User: The target is a PcfJ domain-containing protein from Bacteroidales.

Target sequence: MDKYWTYIKICLRHDYVIHDADLWLDYVDMLIENKLDARNPHYLCPLNVEEAHNWVMGKCKKKYSEKDEKDYIAAKSRFFNLSFADGNIMVRVLESLSDFYKEGKLLHHCVFSNAYYKREDSLIMSAMVDGRRMETVEFSLSRMEVCQCRGKSNQLSAYHDRILNLVRDNIVDTN

Starting minibinder: MAFRDMTKEEKREAFREFLDALAEYAEKRGGSSDRVAFSEEELLKIFKKTRFYEFYELYIKRR

All structures and binding effects here come from computed models of the complex, not from measurements.

If F3P/F15R were adopted in this binder, our template, would it be worth keeping?

Reply: No, predicted binding declines sharply, and no reliable complex emerges. In the template, F3 touches target D2, and F15 rests against target D2, Y4, W5 and I8. A charge in that largely nonpolar patch may be costly, but the two substitutions cannot be separated.

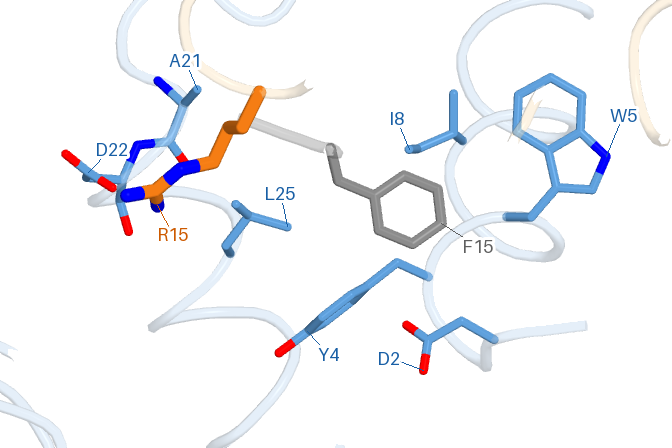
F15R laid onto the earlier pose near target Y4, W5 and I8, with the old side chain gray, the new orange and target residues blue. Here and below, any dashes link polar atoms that lie close in one sampled model; the discussion ignores those that don't recur across predictions.

User: Is my colleague right that L22A binds more poorly than the template?

Reply: Yes, according to the prediction. Binder L22 only grazes target L12, and alanine loses that touch. Binder K8 also comes near the like-charged target K3, though neither change clearly explains the decline.

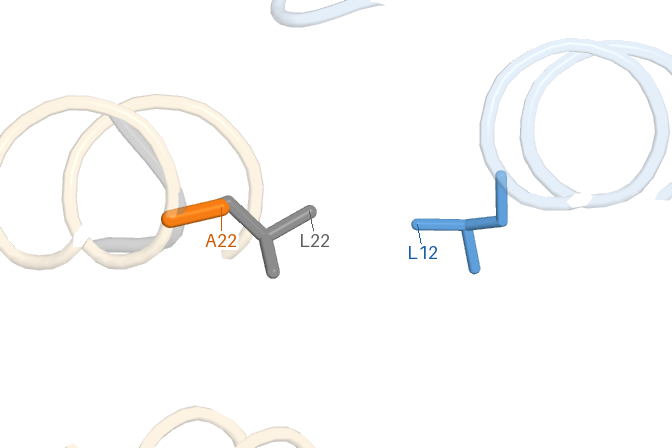
L22A beside target L12.

User: Might F15A/F38Y be expected to bind more poorly?

Reply: Yes, poorer binding is expected. Alanine keeps only target Y4 of the old ring's partners, and the binder shifts, although Y38 settles against target L12. Removing the ring probably leaves a gap, but this candidate does not isolate that effect.

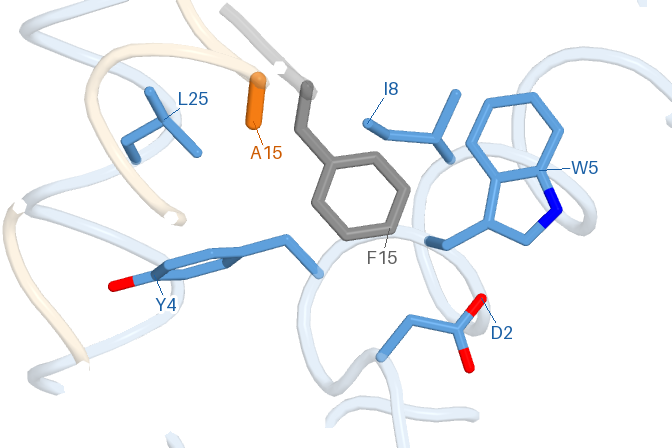
F15A near target Y4, W5 and I8.

User: Does K28I retain, exceed or fall short of the template's binding?

Reply: It is predicted to retain it. Neither side chain makes lasting contact with the target, so the template stays.

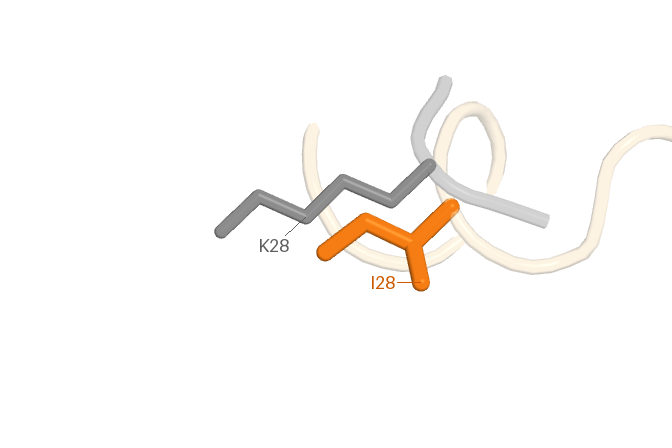
K28I, with no target residue close enough to draw.

User: How does A26V stack up against the template?

Reply: Behind it in predicted binding. Both side chains lie against target V17, so the contacts do not explain the loss. Branched valine may fit poorly there, and it suits helices less than alanine does.

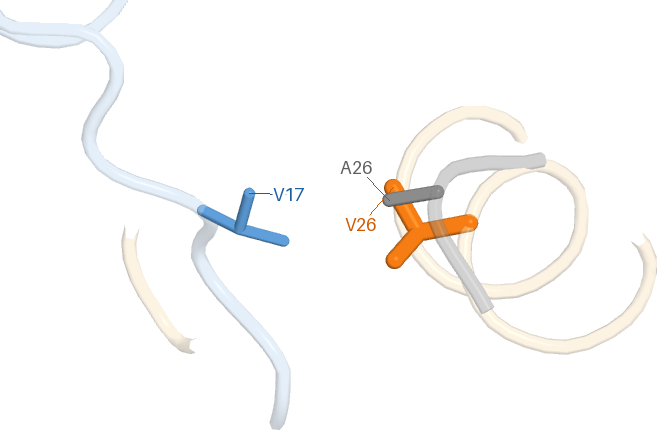
A26V beside target V17.

User: Is it correct that L22S outperforms the template?

Reply: Incorrect; modelled binding is on par, and the template stays. Serine loses the light touch on target L12, while binder R12 trades its bonds to target D22 for a hydrogen bond to target Y4. Since serine is tolerated, lost bulk alone cannot explain the alanine result.

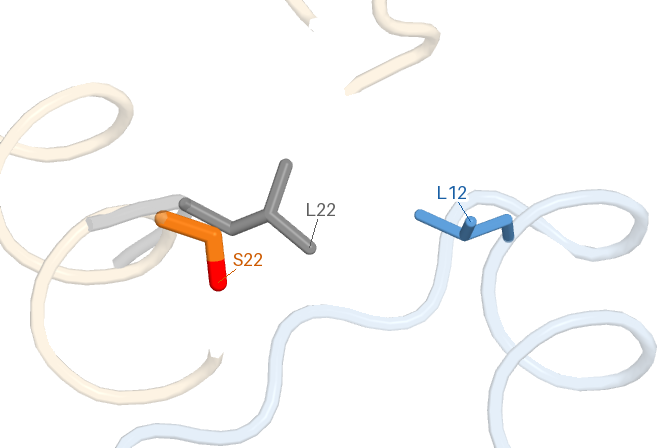
L22S beside target L12.

User: Would F18R be worth keeping?

Reply: No, predicted binding declines. Binder F18 brushes target W5 and I8, whereas arginine finds no stable partner, and binder F47 loses W5 too. The ring may help organize this nonpolar cluster.

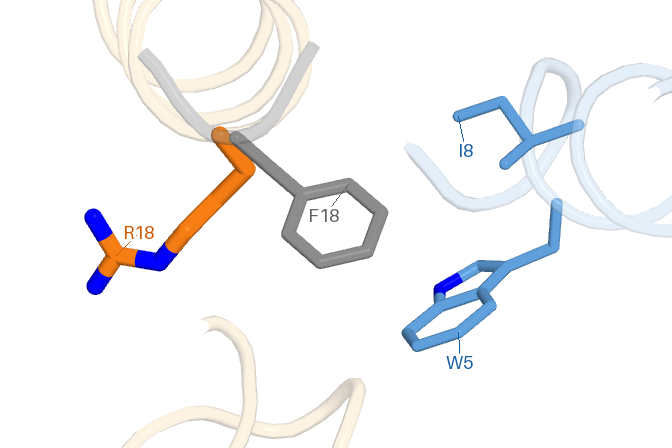
F18R near target W5 and I8.

User: My colleague thinks F18Y/F55N binds more poorly than the template. Is that true?

Reply: No, computed binding is comparable, and the template stays. Y18 leans on target W5, while N55 gives up the old ring's contacts with target M1 and W5. Binder F47 also loses W5, but binder E27 and Y59 gain hydrogen bonds, so gains and losses may cancel.

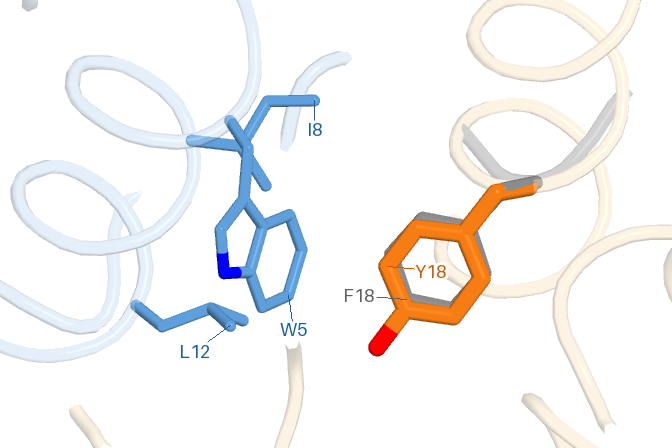
F18Y near target W5, I8 and L12.

User: Might R12Y/A26K bind more poorly?

Reply: Yes, far poorer binding is expected, with no dependable placement of the binder. In the template, R12 forms salt bridges with target D22, D26 and D29, which tyrosine cannot replace. Lysine might also crowd target V17, so either substitution could be responsible.

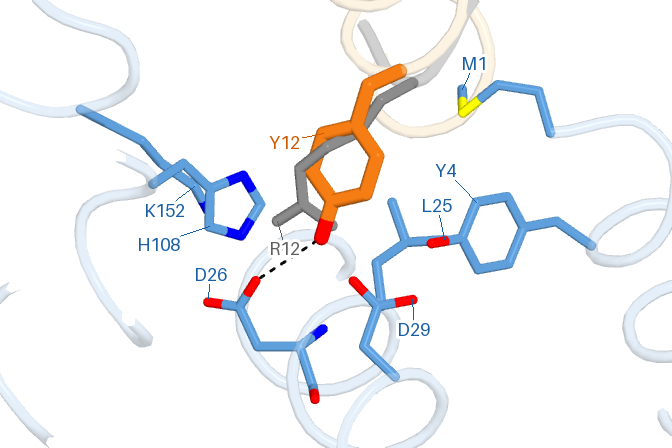
R12Y near target L25, D26, D29 and H108.

User: Determine whether F15Y retains, exceeds or falls short of the template's binding.

Reply: It exceeds it in the prediction and becomes the template. Tyrosine keeps the ring's contacts, reaches target L25, and hydrogen-bonds to target D2 and the W5 backbone. Its hydroxyl seems to satisfy polar groups at the edge of a nonpolar patch. Binder E27 also gains a hydrogen bond to target H19.

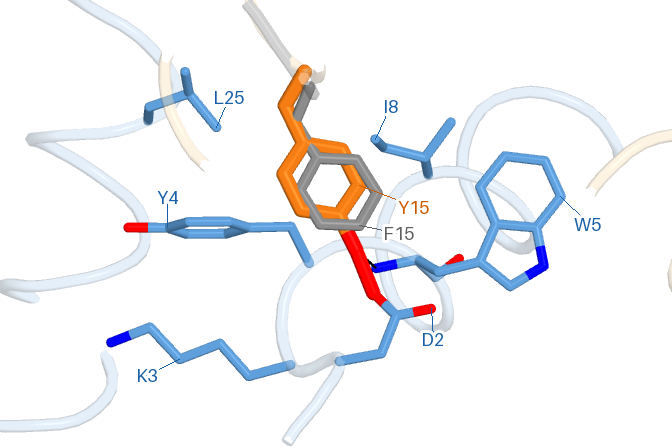
F15Y among target D2, Y4, W5, I8 and L25.

User: How does Y15F/A37K compare with the new template?

Reply: It falls behind in predicted binding. K37 makes fuller contact with target D15 than alanine does, but F15 loses both hydrogen bonds and its contact with target L25. The missing hydroxyl is the likelier cause.

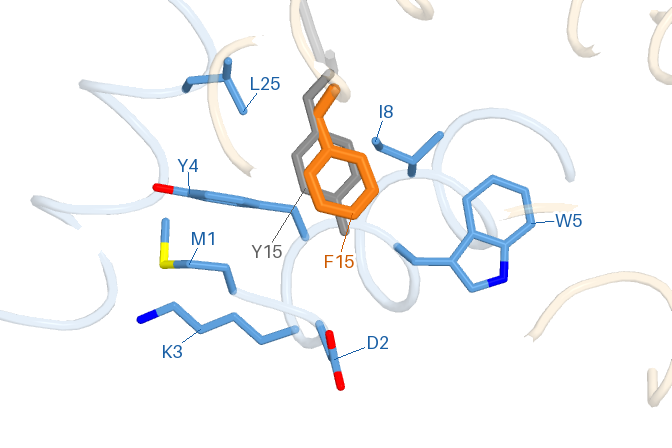
Y15F near target D2, W5 and L25.

User: Is it correct to say that D34L/A37K outperforms the template?

Reply: No, predicted performance is on par, so neither is adopted. L34 keeps the backbone hydrogen bond to target V17 and adds contacts with target Y16 and L47, while K37 lies against target D15. Extra contact need not bring a gain.

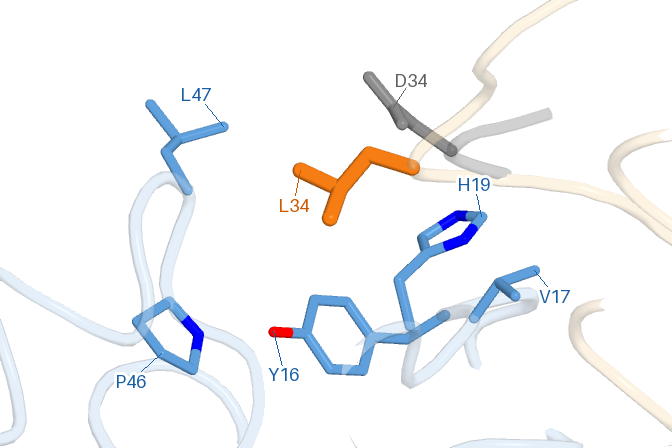
D34L near target Y16, V17 and L47.

User: If A37K/L58E were adopted, would it be worth keeping?

Reply: Yes, predicted binding improves, and both enter the template. L58 has no consistent partner in the outgoing template, whereas E58 forms a salt bridge with target K9 and a hydrogen bond to target W5. K37 again touches target D15, and binder F18 and F52 gain nonpolar contacts, though binder R12 loses target D29. The new charge pair plausibly helps, but E58 is not tested alone.

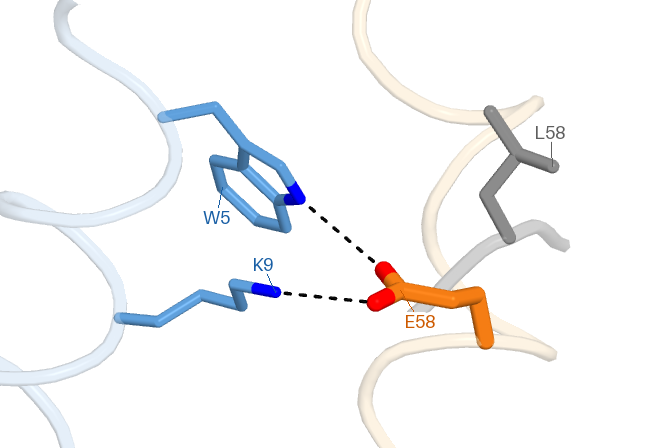
L58E beside target W5 and K9.

User: Does F3Y/R35Y bind more poorly than the template, as my colleague thinks?

Reply: Yes, the models side with your colleague. Y3 gains a hydrogen bond to target D2, but Y35 loses arginine's bond to the target H14 backbone. Binder Y15, F18 and F52 each lose a nonpolar contact, and gains elsewhere apparently fail to compensate. Which substitution is responsible is unclear.

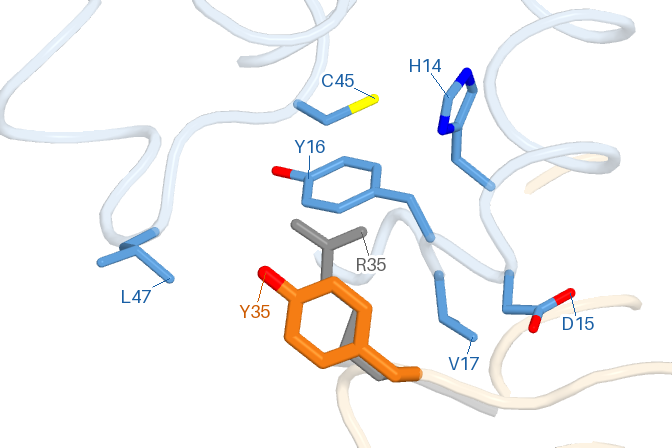
R35Y near target H14, D15 and Y16.

User: Might Y15F alone be expected to bind more poorly?

Reply: Yes, weaker binding is expected. The ring still meets target Y4, W5 and I8, but the hydrogen bonds to target D2 and W5 vanish, along with the L25 contact. This isolates the value of the hydroxyl.

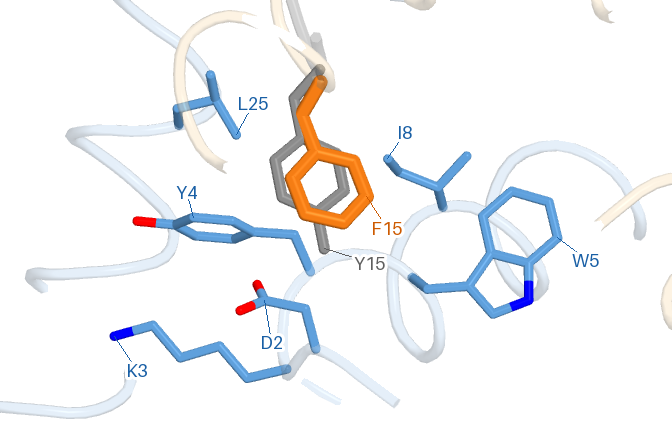
Y15F among target D2, Y4, W5, I8 and L25.

User: Does D34L/R62E retain, exceed or fall short of the template's binding?

Reply: It is predicted to exceed it, and both join the template. L34 again covers target Y16 and L47. R62 has no stable partner, whereas E62 gives target K9 another salt bridge. Since D34L brings no gain in its earlier pairing, the charge reversal may matter more, though that is an inference.

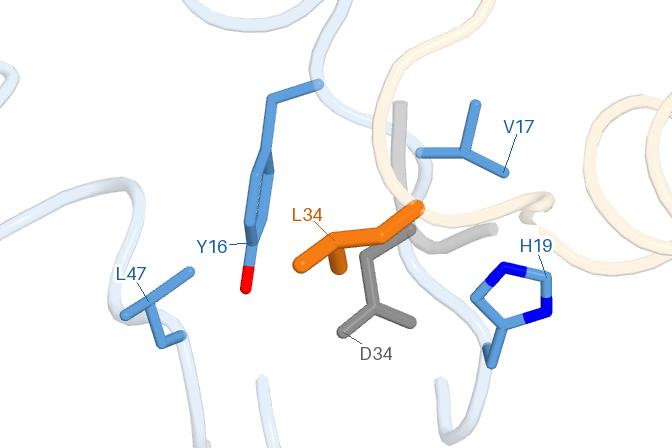
D34L near target Y16, V17 and L47.

User: How does R35Y alone stack up against the template?

Reply: Roughly level in predicted binding, so R35 stays. Tyrosine gives up the bond to the target H14 backbone, keeps target Y16 and adds target L47, apparently an even trade. This hints that F3Y contributes to the earlier paired loss, although the template differs.

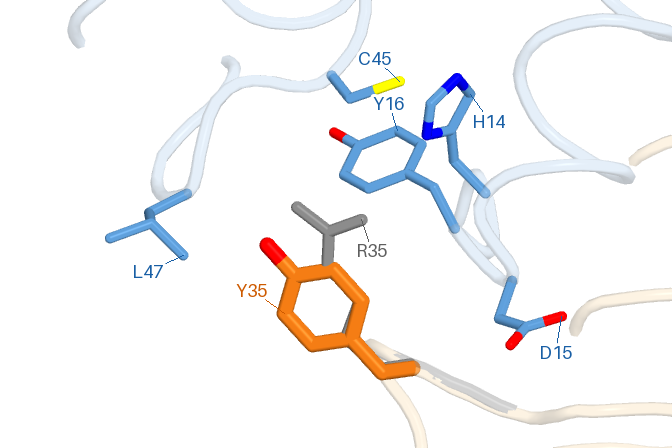
R35Y near target H14, Y16 and L47.

User: Is it correct that Y15F/K28L outperforms the template?

Reply: Incorrect; it is predicted to underperform. Position 28 stays clear of the target, while F15 again loses its hydrogen bonds, and binder A23 and E27 lose target H19. The decline fits the other candidates that remove this hydroxyl.

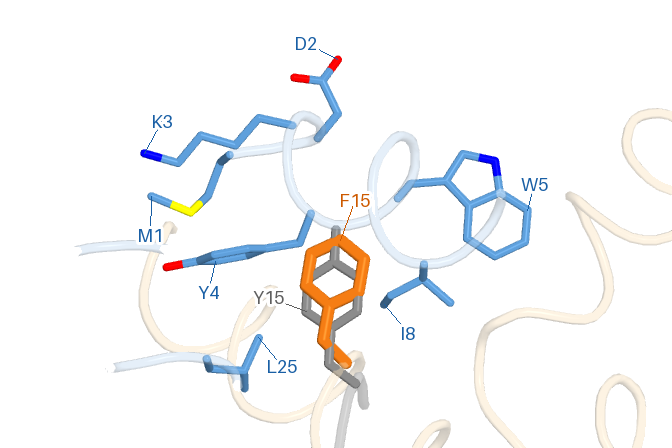
Y15F near target D2, W5 and L25.

User: Which design is best overall, and what does this target want from a binder?

Reply: The best carries F15Y/D34L/A37K/L58E/R62E. It is predicted to bind far better than the start, with a confidently modelled interface.

Final sequence: MAFRDMTKEEKREAYREFLDALAEYAEKRGGSSLRVKFSEEELLKIFKKTRFYEFYEEYIKER

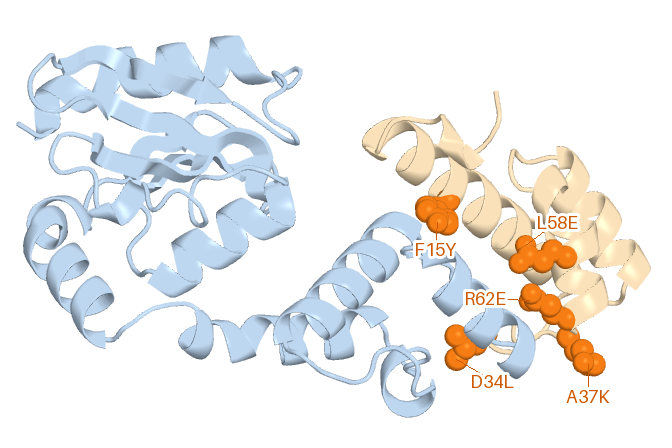
The whole final complex, with the target pale blue, the binder pale orange and side chains that differ from the start as orange spheres.

The predictions most clearly favor tyrosine at binder position 15, with its ring against target Y4, W5, I8 and L25 and its hydroxyl available for hydrogen bonds. Around it they favor nonpolar side chains: binder F18, F47, F52, F55 and Y59 meet target W5, while binder L19 lies against target I8, I18 and W24.

They also favor matched charges, with binder R12 and R16 facing the acidic patch around target D22, and binder E58 and E62 facing target K9. The evidence here comes from contacts and paired substitutions. Binder residues 33 to 36 hold the target's D15 to H19 stretch largely through backbone hydrogen bonds, and the side chains at 34 and 35 appear to have some latitude, as does position 28, away from the interface.

The predictions argue against phenylalanine at binder position 15, arginine at 18, alanine at 22 and valine in place of the small A26. Replacing binder R12, or putting alanine or arginine at 15, also looks risky, though each appears only alongside another substitution.